Mutating a nanobody against an HPr family phosphocarrier protein

A phenylalanine presents its aromatic ring from a helix of the target, an HPr family phosphocarrier protein from Roseburia porci. Leucines, valines and a lysine share this helical surface, which is bordered by more polar strands and loops.

Target sequence: MPTGIYLIRSEKRKVRWVSMYIRLDSVEKVKEFVNNIQSCEGEIDLISGRYEVDGKSLLGVFSLDLTKPIEVRVQKDDMTGQLEQMLCRYST

Starting nanobody sequence: QVQLQESGGGLVQAGGSLRLSCAASGNSDVLRSAGWYRQAPGKEREFVAAISGNGLTMYADSVKGRFTISRDNAKNTVYLQMNSLKPEDTAVYYCASAAHRYWGQGTQVTVSS

Predicted complex (target, then binder):
């Protein structure tokens, strides 16, 4: 199931990134999310305010403000249907 | 240069308790979001516990209910209270900062049966 949210960063169009927003509002969701993306290829970045962390780093993700939506940034070629479907489970 | 210093390790019998401490030098903000990892001989370093800037805590399943992470902002120190220790908890325990790739030198915890 594709998400309804695909954002291409205007300042980096030639890099062709896409973004979507998720909410990880429990410790269990943080652990599940990080575990689920370990096998994904490519970089998966999470952004909250001015902080940017490696989405595959449990301590990194946990350090973000979990009361706010988190932007997931992935290169367009790495945004597979399976990854998009998985991220949809956490979408805001 | 920021350094993390772990202390409080030692030899303890199974069922016993220890409290580990982690203090940061040179930058008090580094422990705002911090965690503990451990590494047993011949194994990869594994996550144990973390505390966020808001005081939210997270634990590995293997230690949940037995270990408690806490922070004393006045002392710029993060603690790991380890209760009901098992031989499987034997490892070098490392303090880590969420915002940086800083590791302490580690403190040895040995749990004998």
């Amino acid at each position: 199931m594709p998400t309804g949210i695909y954002l291409i960063r205007s300042e980096k169009r030639k890099v062709r990134w896409v973004s979507m927003y998720i909410r990880l509002d429990s410790v269990e969701k943080v652990k599940e999310f990080v575990n689920n993306i370990q096998s994904c290829e490519g970089e998966i970045d999470l952004i909250s305010g001015r902080y940017e962390v490696d989405g595959k780093s449990l301590l990194g993700v946990f350090s973000l403000d979990l009361t706010k939506p988190i932007e997931v940034r992935v290169q367009k070629d790495d945004m597979t249907g399976q990854l998009e479907q998985m991220l949809c489970r956490y979408s805001t | 240069q920021v350094q993390l210093q772990e202390s409080g390790g030692g030899l303890v019998q199974a069922g016993g308790s220890l409290r580990l401490s982690c203090a940061a030098s040179g930058n008090s903000d580094v422990l705002r979001s911090a965690g503990w990892y451990r590494q047993a001989p011949g194994k990869e370093r594994e996550f144990v516990a973390a505390i966020s800037g808001n005081g939210l805590t997270m634990y590995a399943d293997s230690v949940k209910g037995r270990f408690t992470i806490s922070r004393d902002n006045a002392k710029n120190t993060v603690y790991l209270q380890m209760n009901s220790l098992k031989p499987e908890d034997t490892a070098v325990y490392y303090c880590a900062s969420a915002a940086h790739r800083y590791w302490g030198q580690g403190t040895q915890v040995t749990v004998s049966s």

All structures and binding effects described here come from computer prediction, with no laboratory measurement behind them. Residues are numbered sequentially along each chain, without an antibody numbering scheme. Every mutation is made in the binder, on the best design so far, called the baseline.

At the start, the binder's CDR2 residues Ala50, Ser52, Leu56 and Met58 gather around that phenylalanine, target Phe62. Framework Phe47 rests against target Leu58, and Ala98 of CDR3 against target Leu59.

Variant 1. With Ser33Tyr and Tyr59Ile, the binder is predicted to engage the target less strongly than the baseline does. In the baseline, Ser33 of CDR1 lies against target Ser63, while Tyr59 of CDR2 forms a backbone hydrogen bond to target Lys31. The variant has no reliable pose. A large ring may crowd position 33, but either mutation could be responsible.

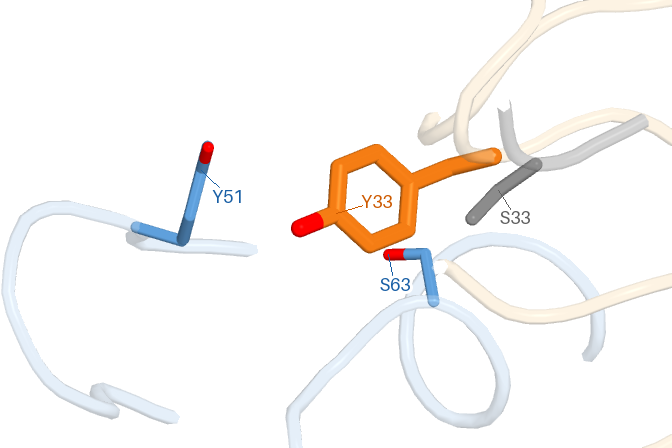
Ser33Tyr near target Tyr51 and Ser63, with the old side chain in gray, the new one in orange and target residues in blue. These views use one predicted model apiece and draw its polar contacts as dashes; only those that persist from model to model count as bonds in the text.

Variant 2. Judged against the baseline, Ser33Pro with Tyr59Phe confers diminished binding in the model. Again no dependable pose emerges to compare with the contacts to target Ser63 and Lys31. Phenylalanine removes only a hydroxyl, whereas proline constrains the backbone, making proline the likelier, though unproven, culprit.

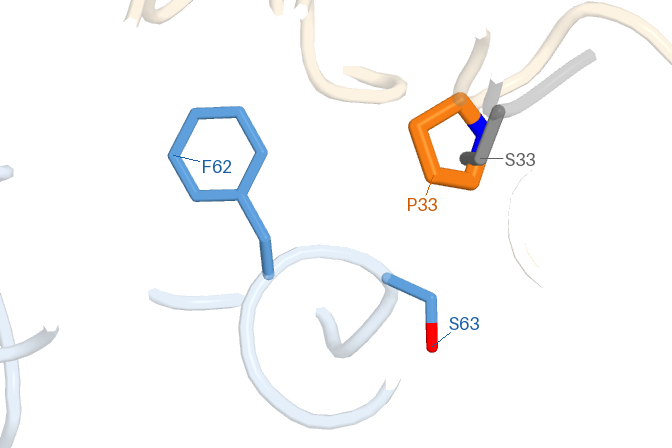
Ser33Pro beside target Phe62 and Ser63.

Variant 3. Next to the baseline, the Ser33Ala variant is predicted to bind far better. Alanine keeps the contact with target Ser63 and adds one with Phe62. The pose shifts: binder Leu56 leaves target Val27, while binder Arg32 settles against target Tyr51 and Ser63, hydrogen bonding to the latter. Shedding the hydroxyl plausibly lets position 33 sit more comfortably beside the nonpolar ring. This variant becomes the baseline.

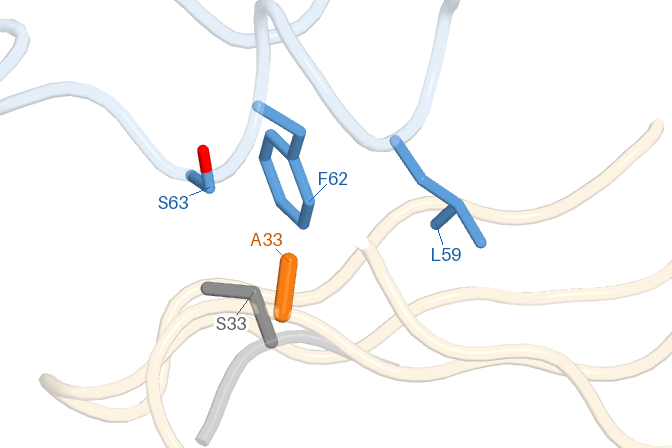
Ser33Ala with target Leu59, Phe62 and Ser63, the old binder superimposed on the new pose.

Variant 4. As long as Ser52Pro is included, the binder is expected to underperform the baseline by a wide margin. Ser52 lies against target Phe62, and with proline there the complex cannot be modelled with confidence. Proline lacks a backbone NH and may distort CDR2 just where it meets the ring.

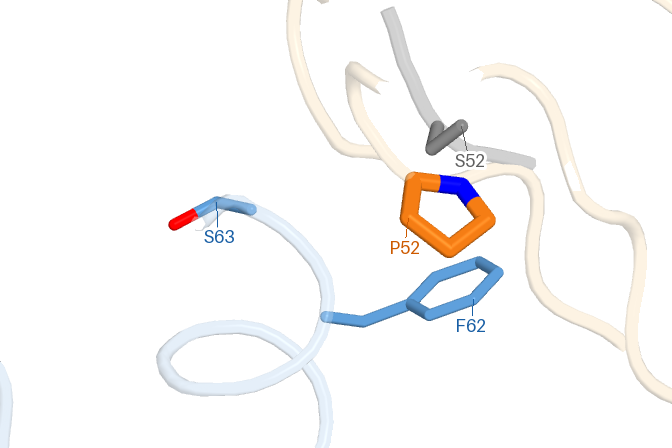
Ser52Pro near target Phe62 and Ser63, the variant superimposed on the earlier design's pose.

Variant 5. Built from the baseline, the Met58Glu and Ala98Glu variant is computed to be much the weaker binder. Met58 spans target Val27, Val30, Lys31, Leu58 and Phe62, and Ala98 touches target Leu59. No trustworthy pose remains. Both mutations put charge against largely hydrophobic surface, where giving up water is probably costly, although their effects cannot be separated.

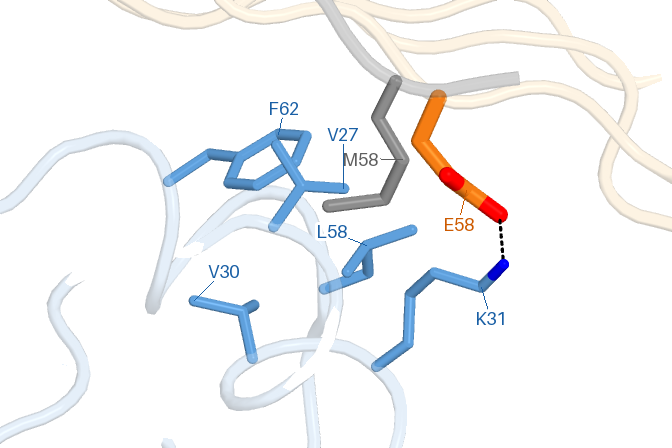
Met58Glu among target Val27, Val30, Lys31, Leu58 and Phe62.

Variant 6. The short version for Arg32Lys with Leu56Val: likely worse binding. Lysine still leans on target Tyr51 but loses arginine's packing and hydrogen bond with Ser63. Valine keeps leucine's contact with target Phe62, while binder Met58 slips off target Val30. Arginine's broad guanidinium group may bridge Tyr51 and Ser63 better than lysine can, though the shorter valine could also contribute.

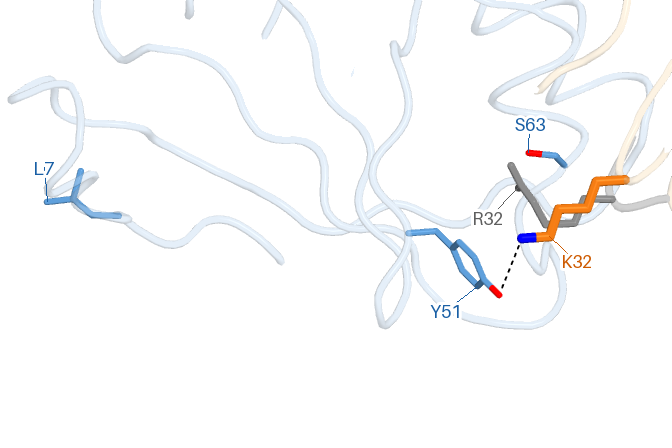
Arg32Lys with target Leu7, Tyr51 and Ser63.

Variant 7. With Ser52Thr and Thr57Val, the binder is predicted to engage the target about as strongly as the baseline does. Threonine meets target Phe62 as serine did, and CDR2 position 57 only grazes target Val27 and Phe62 either way. Binder Arg32 gains a hydrogen bond to the backbone of target Ser63, and Leu56 regains target Val27, but Met58 loses target Val30. These conservative mutations appear to be tolerated, and the baseline stands.

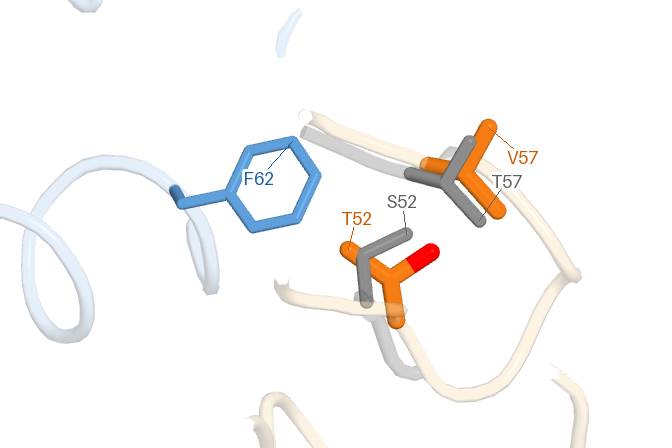
Ser52Thr and Thr57Val near target Phe62.

Variant 8. Judged against the baseline, Ile51Thr with Ser97Ala confers greatly diminished predicted binding. Before and after, CDR2 position 51 merely brushes target Phe62, and CDR3 position 97 brushes target Leu59. Elsewhere, binder Tyr59 loses its backbone bond to target Lys31, but there are gains too, including a hydrogen bond from binder His100 to target Ser57. The contacts do not explain so large a drop. Ile51 typically points into a nanobody's core, so a polar replacement might unsettle CDR2.

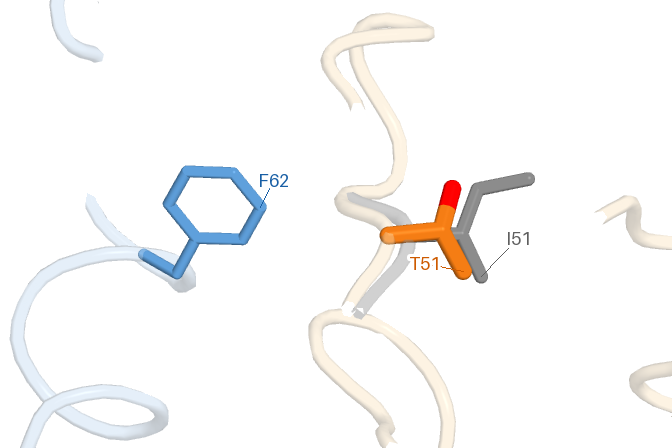
Ile51Thr near target Phe62.

Variant 9. Next to the baseline, the Ser52Asn and Ala99Glu variant is expected to bind better. Asparagine retains the packing on target Phe62 and adds a hydrogen bond to its backbone, and binder Leu56 returns to target Val27. Neither alanine nor glutamate at CDR3 position 99 touches the target consistently. An amide reaching farther than serine's hydroxyl is a plausible explanation, but Ser52Asn is not tested alone. Both mutations enter the baseline.

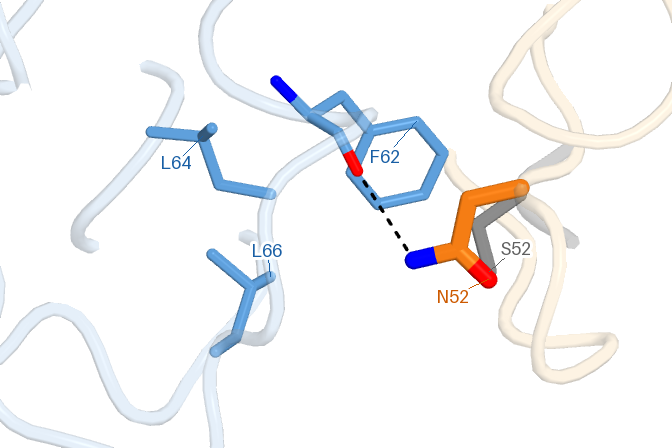
Ser52Asn with target Phe62, Leu64 and Leu66.

Variant 10. As long as Ala33Pro is included, the binder is predicted to fall far short of the baseline. Proline keeps the contact with target Ser63 and reaches Leu59, as does binder Ala98. However, neighboring Arg32 loses its hold on target Tyr51 and Ser63. Proline seems to reshape CDR1, trading a valuable anchor for a little hydrophobic contact, which also fits variant 2.

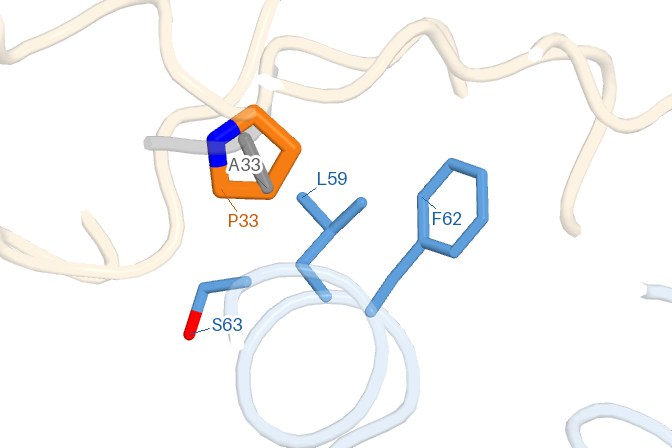
Ala33Pro with target Leu59, Phe62 and Ser63.

Variant 11. The Met58Tyr variant, built from the baseline, is modelled as by far the weaker binder. Tyrosine keeps most of methionine's partners but misses target Val30, and the pose shifts. Binder Arg32 lets go of target Ser63, and Tyr59 loses its bond to target Lys31. New CDR3 contacts with target Leu59 and Tyr51 do not compensate. A rigid ring probably cannot follow this surface as flexible methionine does.

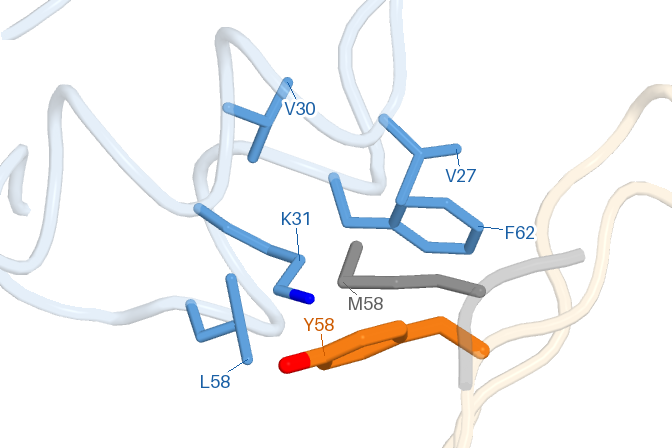
Met58Tyr among target Val27, Val30, Lys31, Leu58 and Phe62.

Variant 12. The short version for Thr57Asn, Tyr59Trp, Ser97Leu and Ala98Gly: likely much worse binding. Positions 57 and 97 stay at the fringe, and tryptophan preserves the backbone bond to target Lys31. Glycine gives up alanine's faint contacts with target Ser57 and Ser63, while binder Glu99 gains target Val53 and Arg32 bonds to the target Ser63 backbone. These modest differences leave the decline unexplained, although a looser glycine or a crowded leucine could disturb CDR3.

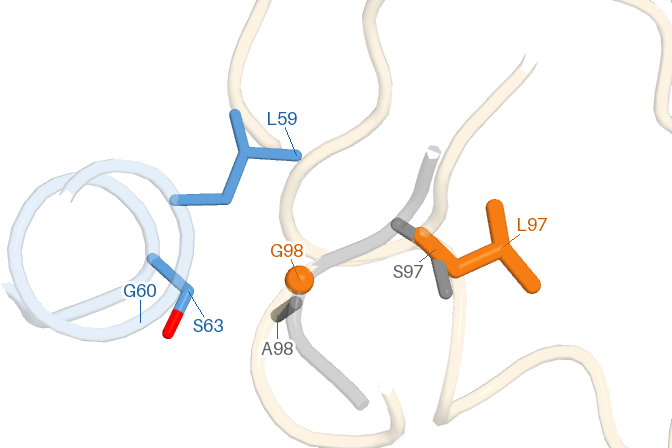
Ala98Gly and Ser97Leu near target Leu59, Gly60 and Ser63.

Variant 13. With Asp29Glu, Gly53Tyr, Asn54Ala and His100Glu, the binder is predicted to engage the target more strongly than the baseline does. Asp29, Gly53 and His100 had no consistent target partners. Now Glu29 in CDR1 forms a salt bridge with target Arg50 and a hydrogen bond to Tyr51, and Tyr53 in CDR2 rests on target Ser63. Glu100 in CDR3 lies against target Ser57 and Leu59, hydrogen bonding to Ser57 and the backbones of Leu58 and Leu59. A carboxylate suits such a spot, since the start of a helix typically exposes free NH groups.

Ala54 gives up only a faint touch on target Asp65. Binder Arg32 now bonds to target Tyr51 and the Ser63 backbone, and Ala33 picks up target Leu59 as framework Tyr37 releases it. The wider polar network probably helps, but no single mutation can claim the credit. The whole set joins the baseline.

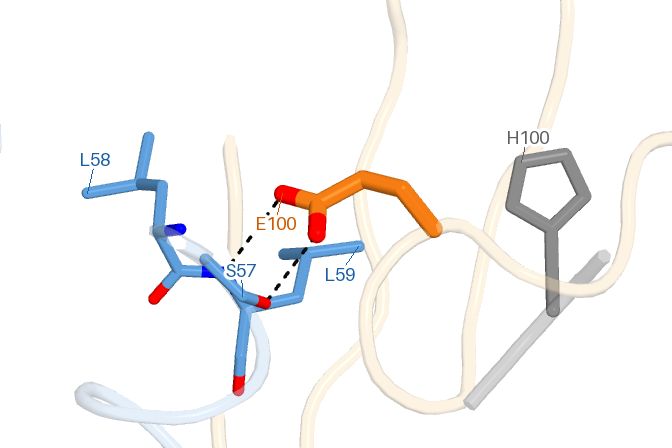
His100Glu with target Ser57, Leu58 and Leu59, the old binder superimposed on the new pose.

Variant 14. Judged against the baseline, Arg32Tyr, Asn52Ala, Met58Leu and Glu99Ala confer sharply diminished binding in the model. No credible pose is found. Arg32 had held target Tyr51 and Ser63, Asn52 the Phe62 backbone, and Met58 the hydrophobic patch. Glu99 had come to lie against target Val53 and Ser57, bonding to the backbone of Asp54. With so many anchors altered together, the blame cannot be assigned.

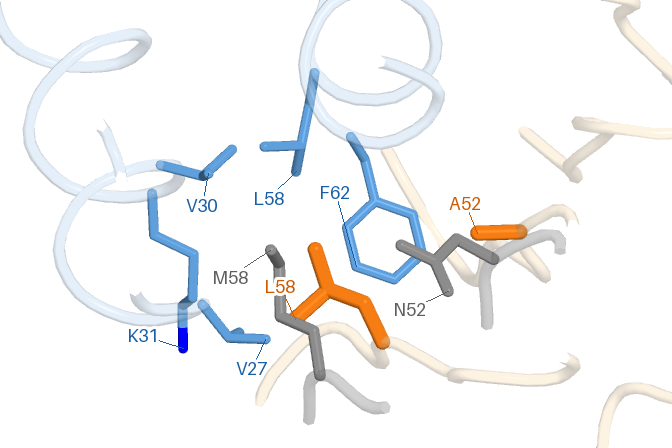
Met58Leu and Asn52Ala with target Val27, Val30, Lys31, Leu58 and Phe62.

Variant 15. Next to the baseline, the variant carrying Glu29Tyr, Arg32Lys, Asn52Ser and Thr57Ser is predicted to bind far worse. Tyr29 loses glutamate's links to target Arg50 and Tyr51, and Lys32 only skims Tyr51. Ser52 still touches target Phe62 but no longer bonds to its backbone, while position 57 stays peripheral. Binder Ala33 and Glu99 lose contacts too, though Tyr37 regains target Leu59. Dismantling the polar network is the probable cause.

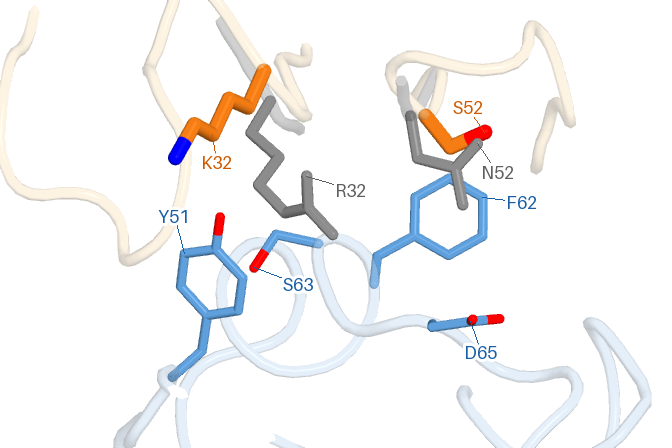
Arg32Lys and Asn52Ser with target Tyr51, Phe62, Ser63 and Asp65.

Variant 16. As long as Asn52Leu is included, the binder is expected to trail the baseline badly. Leucine is close to asparagine in size but cannot make its side-chain hydrogen bond to the target Phe62 backbone, and the pose becomes uncertain. Since serine and threonine are tolerated without that bond, the trouble may lie in pressing a bulky, nonpolar group against polar backbone.

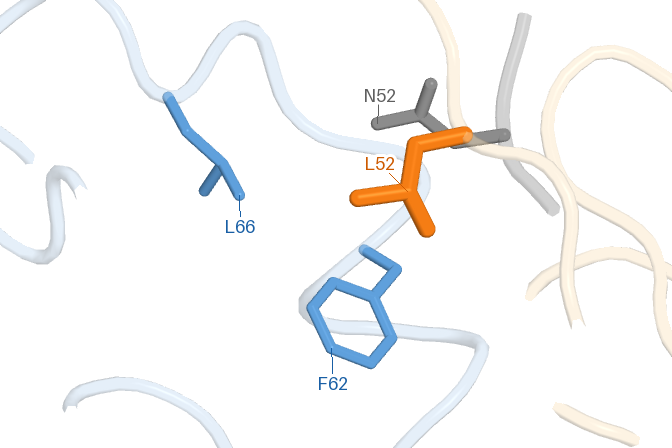
Asn52Leu near target Phe62 and Leu66.

The best design overall is variant 13, which carries Asp29Glu, Ser33Ala, Ser52Asn, Gly53Tyr, Asn54Ala, Ala99Glu and His100Glu. Its interface is modelled with confidence, and its predicted binding is far better than that of the starting nanobody.

Final sequence: QVQLQESGGGLVQAGGSLRLSCAASGNSEVLRAAGWYRQAPGKEREFVAAINYAGLTMYADSVKGRFTISRDNAKNTVYLQMNSLKPEDTAVYYCASAEERYWGQGTQVTVSS

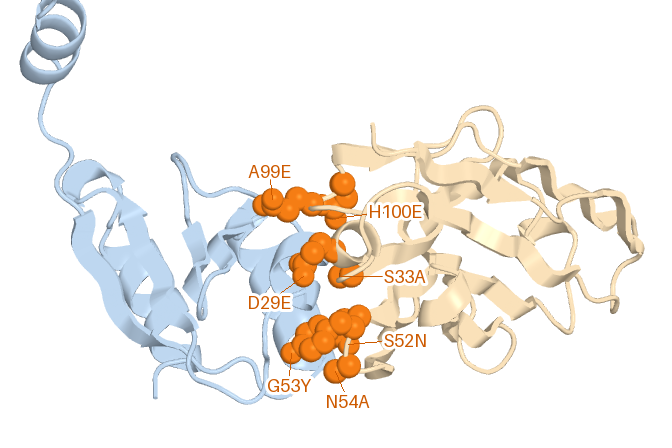
The final complex, with the target in pale blue, the binder in pale orange and side chains that differ from the start as orange spheres.

Against this target, the predictions favor a closely fitted hydrophobic center around Phe62, Leu58 and Leu59. The binder supplies it with a small alanine at 33 and a flexible methionine at 58, supported by Phe47, Ala50 and Leu56. Position 52 does best with a compact polar residue, seemingly asparagine, which reaches the Phe62 backbone.

At the rim, the predictions favor binder Arg32 across target Tyr51 and Ser63, with Tyr53 also against Ser63. They also favor glutamates at 29, facing target Arg50, and at 99 and 100, facing the stretch from Asp54 to Leu59, although these rim residues are only ever mutated in combinations. The clearest things to avoid are proline at 33 or 52, leucine at 52 and tyrosine at 58. Mixed variants also caution against lysine at 32, charge against the hydrophobic center, and altering Ile51 or Ser97, however little they touch the target.